A binder for this site on bacterial thioredoxin, a small redox protein, faced a chemically mixed surface. Nonpolar side chains on helices and a strand lay beside lysines, aspartates and glutamates. Covering nonpolar groups generally favors association, whereas taking water away from charged groups carries a cost unless they find new partners.

The target sequence was: MSDIYPKSFETLLQTHDKPILVDFWAPWCGPCKMVAPELEKLAKDWKGKVSIIKVNTDEKQEIAGKYGISGIPTFILFKNGKEVHRISGAMRSEEFKIVFGSYL

The starting design, a 91-residue minibinder, was: DNGFDEEDLEEEEGVVTDEPNFLILLLKQFIKKSKSKKRRRLLARAIRAARNEDVETLIKLFIKAVKAGDYEIAQIILELIEAVIKKLAQQ

Predicted structure:
Amino acid sequence: MSDIYPKSFETLLQTHDKPILVDFWAPWCGPCKMVAPELEKLAKDWKGKVSIIKVNTDEKQEIAGKYGISGIPTFILFKNGKEVHRISGAMRSEEFKIVFGSYL
Amino acid sequence: DNGFDEEDLEEEEGVVTDEPNFLILLLKQFIKKSKSKKRRRLLARAIRAARNEDVETLIKLFIKAVKAGDYEIAQIILELIEAVIKKLAQQ
């Protein structure tokens, strides 16, 4: 098993003092790569308000399994260690704000 | 206090964080909660080593954490070592 830190990921979710948006992706996933620049733009817009983290599902299969990741990219917003919303599929930066903004 | 700089604790804000960088966020949270200056310095050095992809220093810091009985930190540093090695192997 190449994923030896699901405990560390869960600890981060539970202890982080801001909402965390998690991008579940894989290197072979074309739409995942197309969304990457949109996520960088979003991260700048959300500076100090939301942390954006990527999880490579090929390398972290135990984490992907725990959160029921069946298609990629999948984006999950966590607040206080708990999932509050998820969506799959590539989006533009403004679409992330519409989809997730009311949950912040 | 030459080995510890508050600017070294800069959060990963305004950027998308991937492995190993999300382990860095976790280490920063341990720094914020730690009352031990020695422990905070060890953690800050681990963050700098990871950013510099300095596996040798990370291994030394892992050993220090194990010897101090700080097994939670040691486990995180071990995961960080593995993440850095994988990243270097992909280059």

All structures and binding effects here were computed, and none was tested at the bench. Each mutant was made from the best design so far, called the reference, and compared with it. Swaps always refer to binder residues.

The first mutant combined F22Y and L23K in helix 1, and the modelled interaction stayed about as strong. Tyrosine kept the phenylalanine's packing against target Phe9, Leu12 and Ile53. Leu23 had only grazed the target, whereas the lysine hydrogen-bonded to target Ser8 but sat near target Lys60, so attraction and repulsion may have offset each other. The starting design remained the reference.

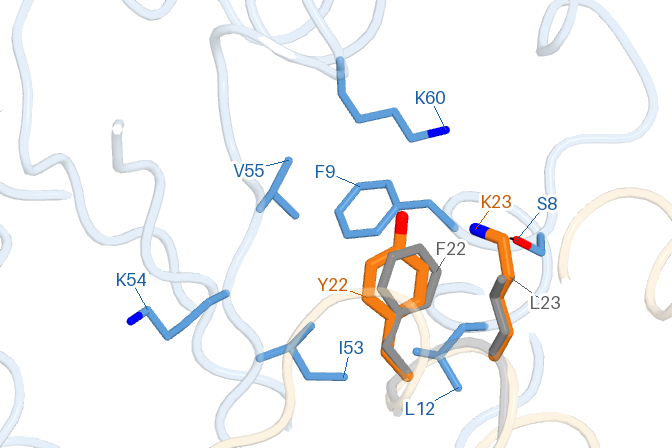
F22Y and L23K near target Ser8, Phe9, Leu12, Ile53 and Lys60, with old side chains gray, new ones orange and target residues blue. These views use one predicted model apiece and draw its polar contacts as dashes; only those that persist from model to model count as bonds in the text.

K60R, in helix 3, was expected to make little difference. Neither the binder's lysine nor the arginine made a lasting contact with the target, and the charge was conserved. Binder Phe30 gained packing against target Thr11, but the swap was not kept.

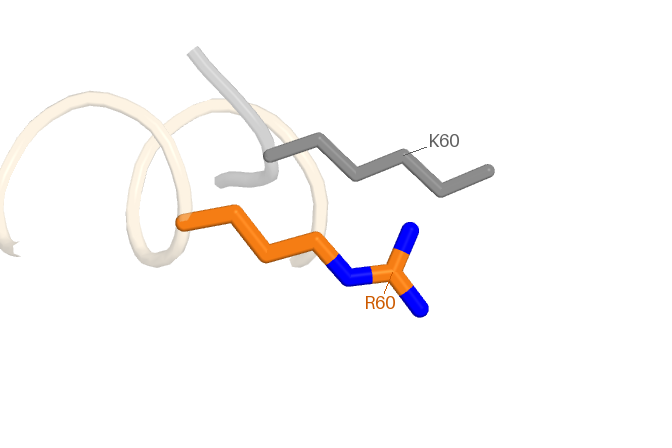
K60R on the binder, with no target residue near enough to be drawn.

With L23V and L26R in helix 1, the modelled interaction got weaker. Leu23 had been peripheral, but Leu26 had rested against target Ser8, Thr11 and Leu12. The mutant could not be placed reliably on the target. A charged arginine plausibly suited that uncharged patch poorly, although neither swap was tried alone.

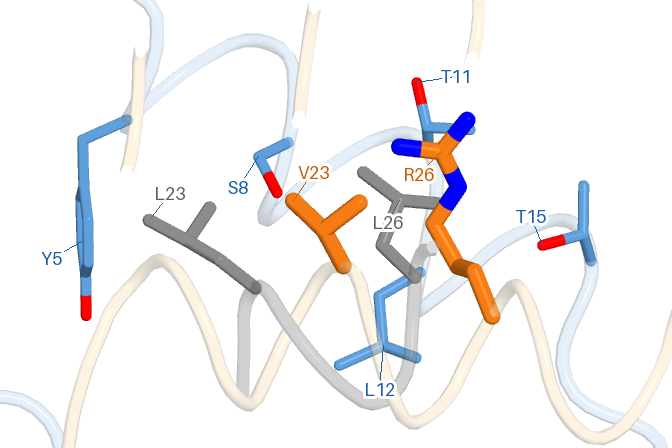
L23V and L26R beside target Tyr5, Ser8, Thr11, Leu12 and Thr15.

Pairing F22E with L23R was expected to hurt, and no dependable bound arrangement emerged. Binder Phe22 had lain against target Phe9, Leu12 and Ile53, whose side chains offered nothing to compensate a buried carboxylate. That was a likely cause, though the arginine may have contributed.

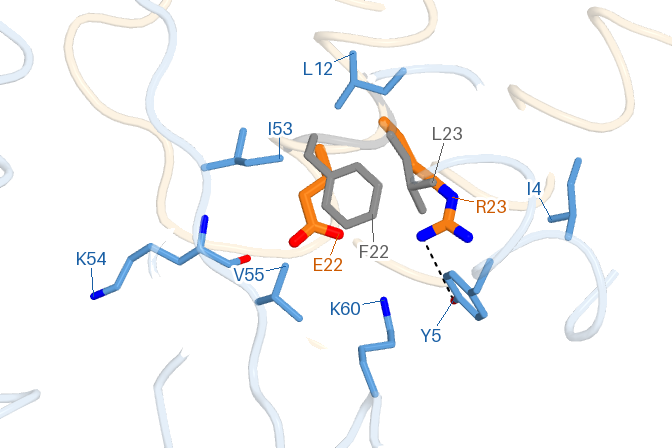
F22E and L23R with target Tyr5, Leu12, Ile53 and Lys60.

V16Y in the binder's N-terminal loop and K86H in helix 4 left predicted binding about level. The tyrosine kept the valine's contacts with target Leu39, Glu40, Ile52 and Lys54, reached Ala36 and hydrogen-bonded to Asp23. The histidine exchanged an awkward proximity to target Lys60 for a hydrogen bond with target Glu59. These seemingly favorable contacts did not explain the flat result, and neither swap was retained.

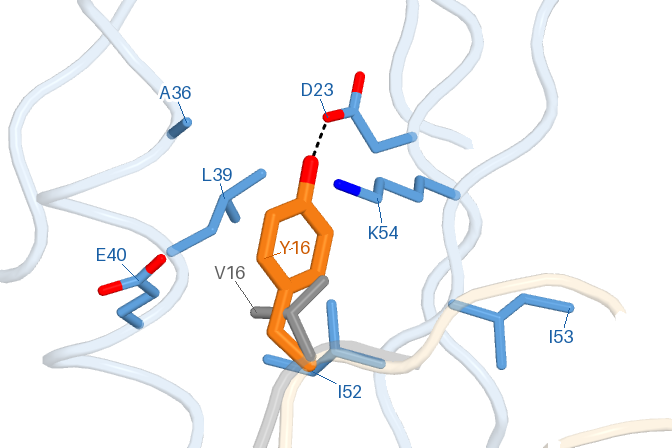
V16Y among target Asp23, Ala36, Leu39, Glu40, Ile52 and Lys54.

E79V, in helix 4, weakened the modelled interaction. The glutamate had leaned on target Ile4 and hydrogen-bonded to target Ser8, and with valine the binder's placement became uncertain. Valine is shorter and its side chain cannot hydrogen-bond, which suggested that reach or polarity mattered here.

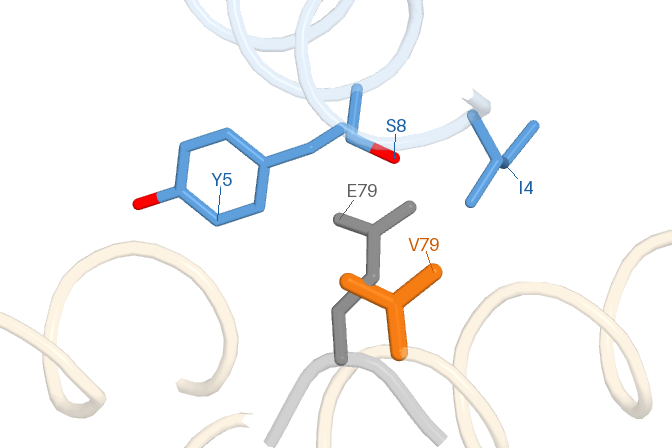
E79V next to target Ile4, Tyr5 and Ser8.

The loop swaps E13L and D18L were expected to hurt binding. Binder Glu13 had formed a salt bridge with target Lys18, and binder Asp18 had lain against target Lys54. The mutant gave no trustworthy complex, perhaps because two acids facing lysines had become hydrocarbons.

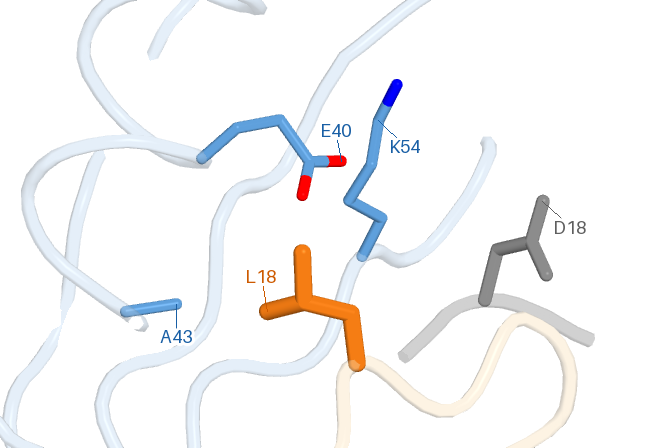
D18L near target Glu40, Ala43 and Lys54, with the mutant laid onto the earlier design's pose.

When F22M and L26T were made together in helix 1, the modelled interaction got much stronger, and this mutant became the reference. Local contacts did not explain the gain: Met22 kept only target Ile53 from the phenylalanine's partners, and Thr26 merely brushed the helix that Leu26 had covered. The binder's loop, however, rearranged. Its Glu13 moved from target Lys18 to Lys47, and its Val15 replaced Val16 against target Leu39 and made a backbone hydrogen bond to target Glu40. A flexible methionine may have let the binder settle differently, but this mutant could not separate the two swaps.

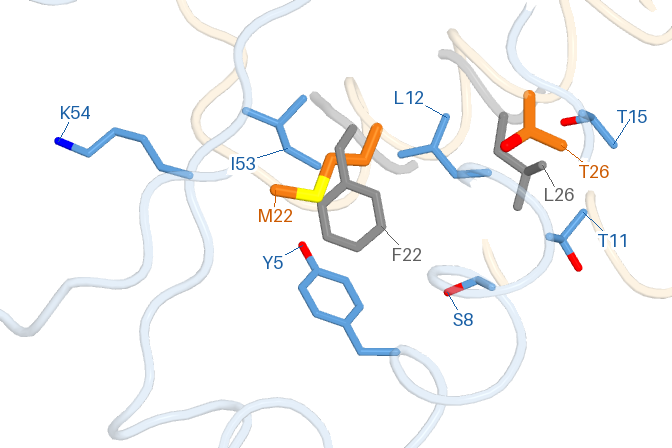
F22M and L26T with target Ser8, Thr11, Leu12, Thr15 and Ile53.

T17K in the loop, together with L88I in helix 4, was expected to help, and both were carried forward. In the reference, binder Thr17 only skimmed target Lys54. Lys17 formed backbone-to-backbone hydrogen bonds with target Ile52 and Lys54 and lay against Ile53, as Thr17 had in the starting design. Position 88 had no persistent target contact either way, so the loop was the likelier source of the gain, though this was not isolated.

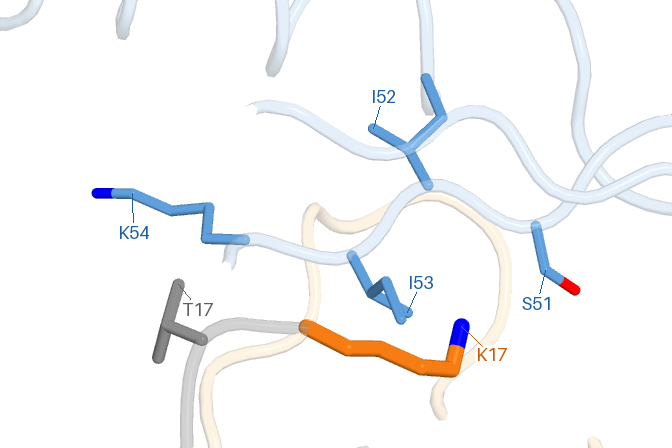
T17K alongside target Ser51, Ile52, Ile53 and Lys54.

T26L restored the original leucine and strengthened the modelled interaction, giving a new reference. Threonine had by now settled against target Thr11 alone, whereas leucine spanned Ser8, Thr11 and Leu12. The longer nonpolar side chain probably covered this helix face better. The result also hinted that the earlier large gain owed more to Met22 than to Thr26.

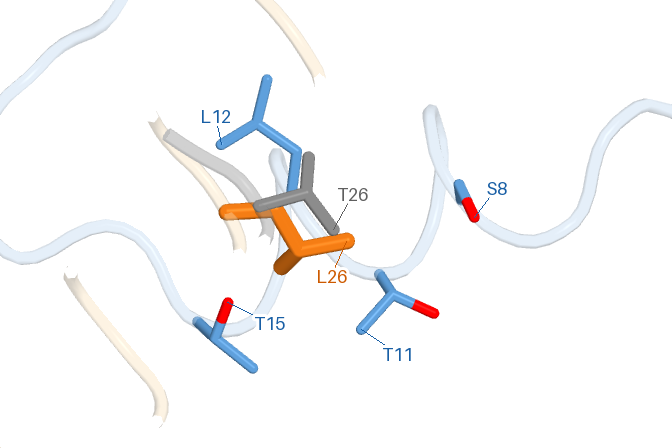
T26L facing target Ser8, Thr11, Leu12 and Thr15.

The helix 1 swap E19N was expected to hurt. The glutamate had made a salt bridge with target Lys60, while the neutral, shorter asparagine rested against target Tyr5 instead. That packing apparently did not repay the loss of the charge pair.

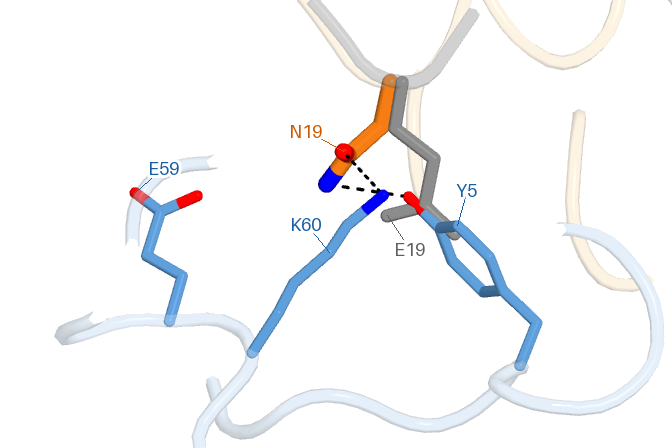
E19N near target Tyr5, Glu59 and Lys60.

L25H and E79T together made the modelled interaction much weaker, leaving the bound position unresolved. Binder Leu25, in helix 1, had nestled among target Leu12, His16 and Ile53, and binder Glu79 had hydrogen-bonded to target Ser8. A polar ring in a largely nonpolar niche and a shortened side chain at position 79 could each have contributed.

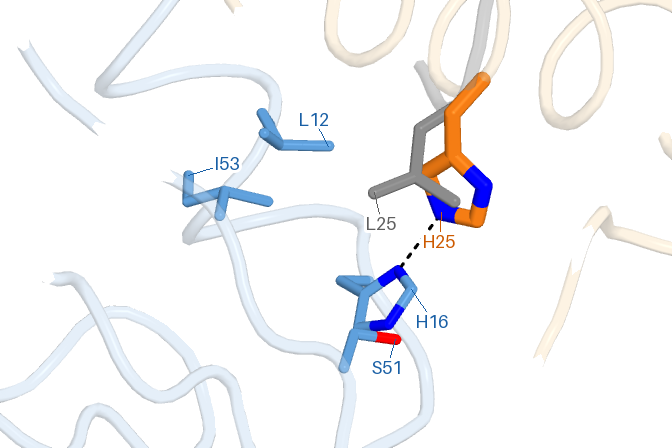
L25H among target Leu12, His16, Ser51 and Ile53.

The adjacent loop swaps V15I and V16P were expected to hurt badly. In the current reference the loop had shifted by a residue, so binder Val16 now made the backbone hydrogen bonds with target Ile52 and Lys54. Proline, which has no backbone NH to donate, still touched target Ile53 but lost that pairing. Ile15 contacted more of the target than Val15 had, adding Ala43 and Ile53, yet lost the backbone hydrogen bond to Glu40. The salt bridge from binder Glu11 to target Lys18 also disappeared. Extra packing seemed a poor substitute for these polar links.

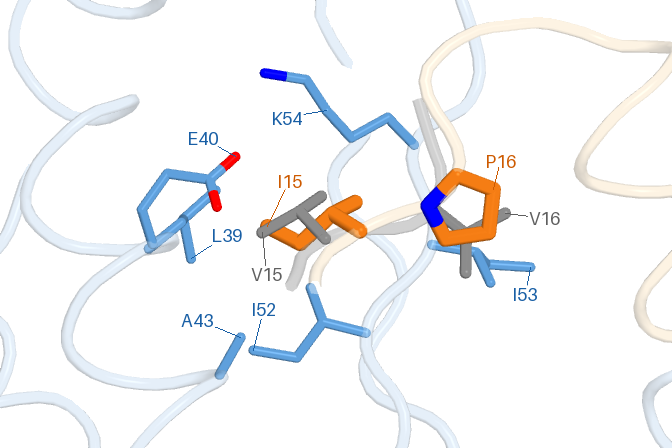
V15I and V16P with target Leu39, Glu40, Ala43, Ile52, Ile53 and Lys54.

With V16P alone, the modelled interaction became much weaker, and no reliable complex was found. Proline was therefore sufficient for a large loss without any change at position 15. Its missing NH and constrained ring probably prevented the valine's backbone pairing with the target strand.

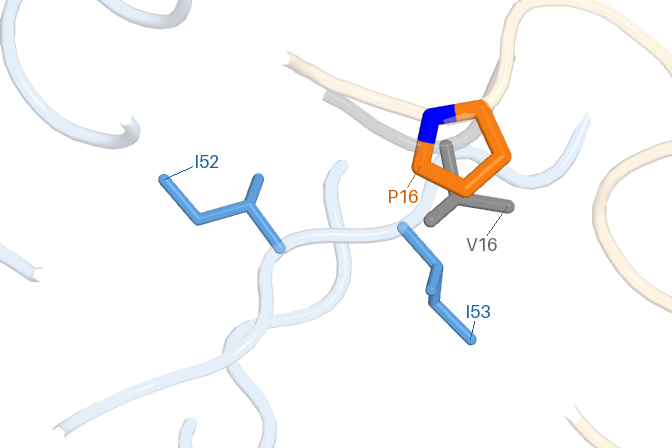
V16P beside target Ile52 and Ile53.

E11L and G14K, earlier in the same loop, were expected to hurt greatly. Leucine lost the glutamate's salt bridge with target Lys18, although binder Glu12 took over that partner. Like the glycine before it, Lys14 made only glancing contact around target Glu40 and Ala43. The contacts did not account for so large a loss; one possibility was that the loop needed glycine's backbone freedom.

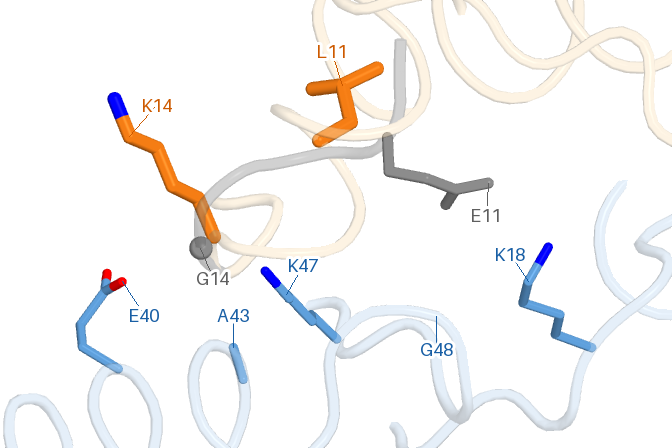
E11L and G14K near target Lys18, Glu40, Ala43 and Lys47.

Introducing L25K and E79K sharply weakened the modelled interaction, and the binder had no well-defined position. One lysine replaced the leucine that had fitted against target Leu12, His16 and Ile53, where burying a charge would probably be costly. The other reversed the charge of the residue bonded to target Ser8. Their shares of the loss could not be separated.

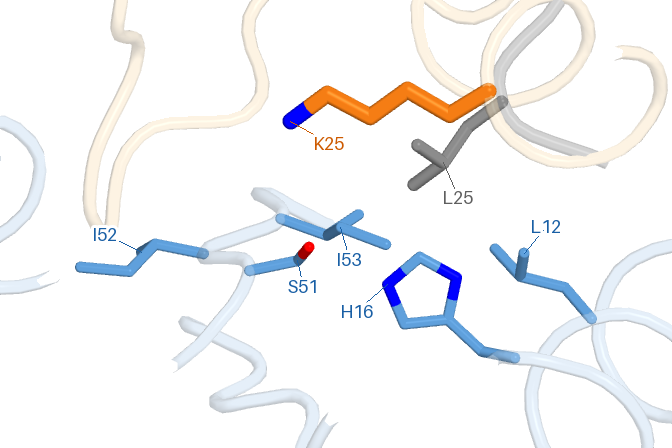
L25K near target Leu12, His16 and Ile53, with the mutant laid onto the earlier design's pose.

Q75A, in helix 4, was expected to be roughly neutral. Neither glutamine nor alanine engaged the target consistently, so trimming the side chain removed no evident interaction. The reference was unchanged.

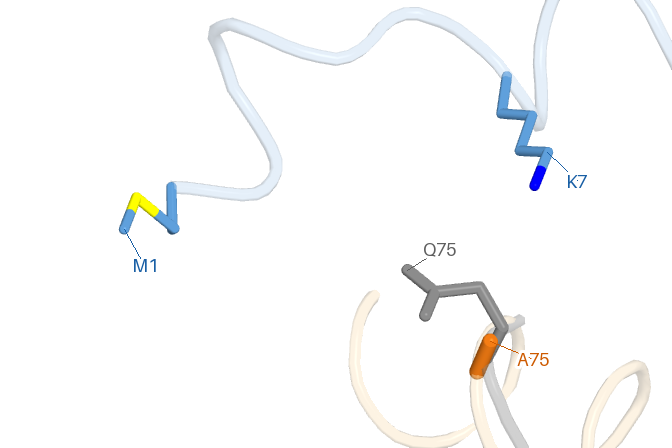
Q75A with target Met1 and Lys7.

After the loop swap K17V, the modelled interaction was weaker. In the reference, binder Lys17 formed a salt bridge with target Glu40. Valine instead paired its backbone with target Ile52 and Lys54 and touched Ile53. Meanwhile binder Leu25 lost target Leu12 and His16, and binder Gln29 lost its hydrogen bond to that histidine. The swap may thus have both removed a charge pair and shifted the loop at the expense of helix 1.

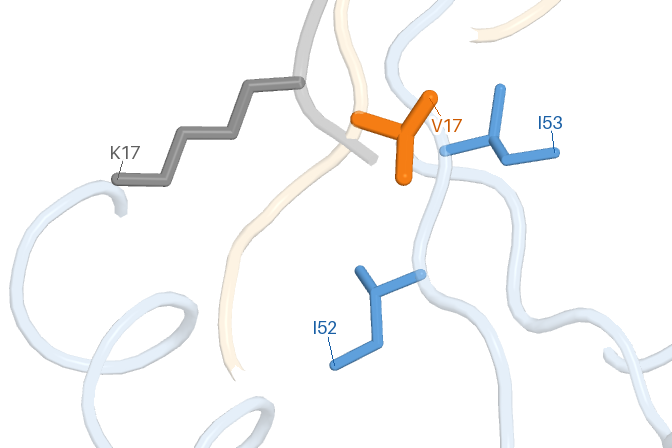
K17V beside target Ile52 and Ile53, with the old binder laid onto the new pose.

V16G in the loop, combined with I76L in helix 4, was expected to hurt severely, and it gave no credible bound structure. Binder Ile76 had scarcely reached target Ser8, whereas Val16 had paired with the target strand and covered Ile53. Glycine keeps its NH but lacks valine's side chain and preference for an extended backbone, making it the likelier, though unproven, cause.

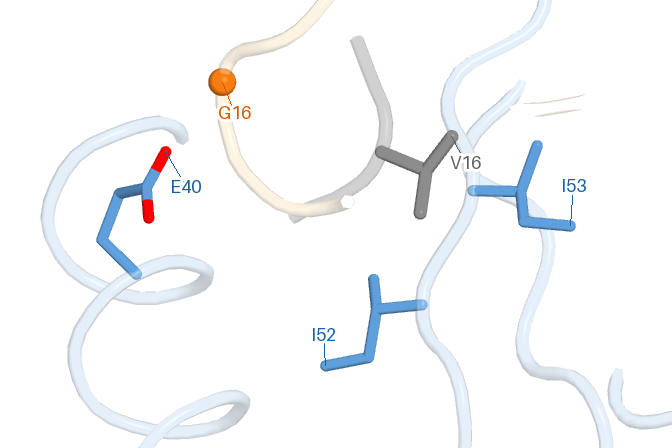
V16G near target Glu40, Ile52 and Ile53, with the mutant laid onto the earlier design's pose.

The best design overall was the reference established by T26L. It differed from the start by T17K, F22M and L88I, and its modelled interaction was much stronger, with a confidently predicted interface.

Its sequence was: DNGFDEEDLEEEEGVVKDEPNMLILLLKQFIKKSKSKKRRRLLARAIRAARNEDVETLIKLFIKAVKAGDYEIAQIILELIEAVIKKIAQQ

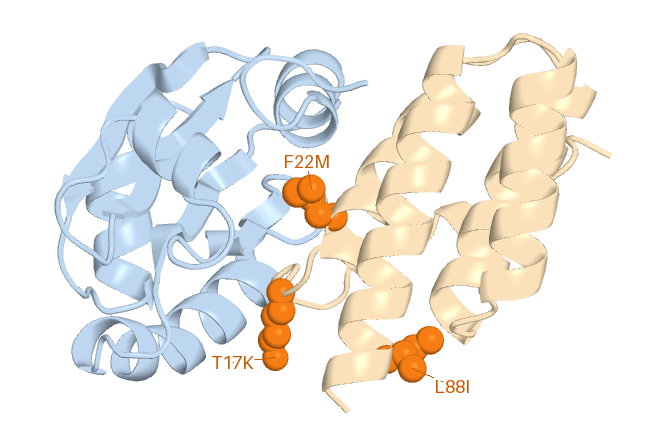
The whole final complex, with the target pale blue, the binder pale orange and side chains that differ from the start as orange spheres.

Taken together, the predictions favored a binder that laid a loop along the target's strand and a helix across the neighboring nonpolar patch. In the loop, binder Val16 paired its backbone with target Ile52 and Lys54, while binder Val15 covered target Leu39 and Glu40. In helix 1, the models favored nonpolar side chains: methionine at 22 against target Leu12, leucine at 25 among Leu12, His16 and Ile53, and leucine at 26 across Ser8, Thr11 and Leu12.

Around this core, they favored complementary polar groups. Binder Glu11, Glu13 and Glu19 met target Lys18, Lys47 and Lys60, respectively, and binder Lys17, Lys32 and Lys86 met target Glu40, Asp17 and Glu59. Binder Gln29 hydrogen-bonded to target His16 and Asp17, and binder Glu79 to target Ser8. Among these, single swaps supported keeping the lysine at 17 and the glutamates at 19 and 79.

The predictions argued most clearly against proline at binder position 16. On the less direct evidence of paired swaps, they also disfavored glycine there, charges at 22, 25 or 26, histidine at 25, and leucines in place of the loop's acids. Swaps at binder positions 60 and 75, which lacked stable target contacts, offered no predicted benefit.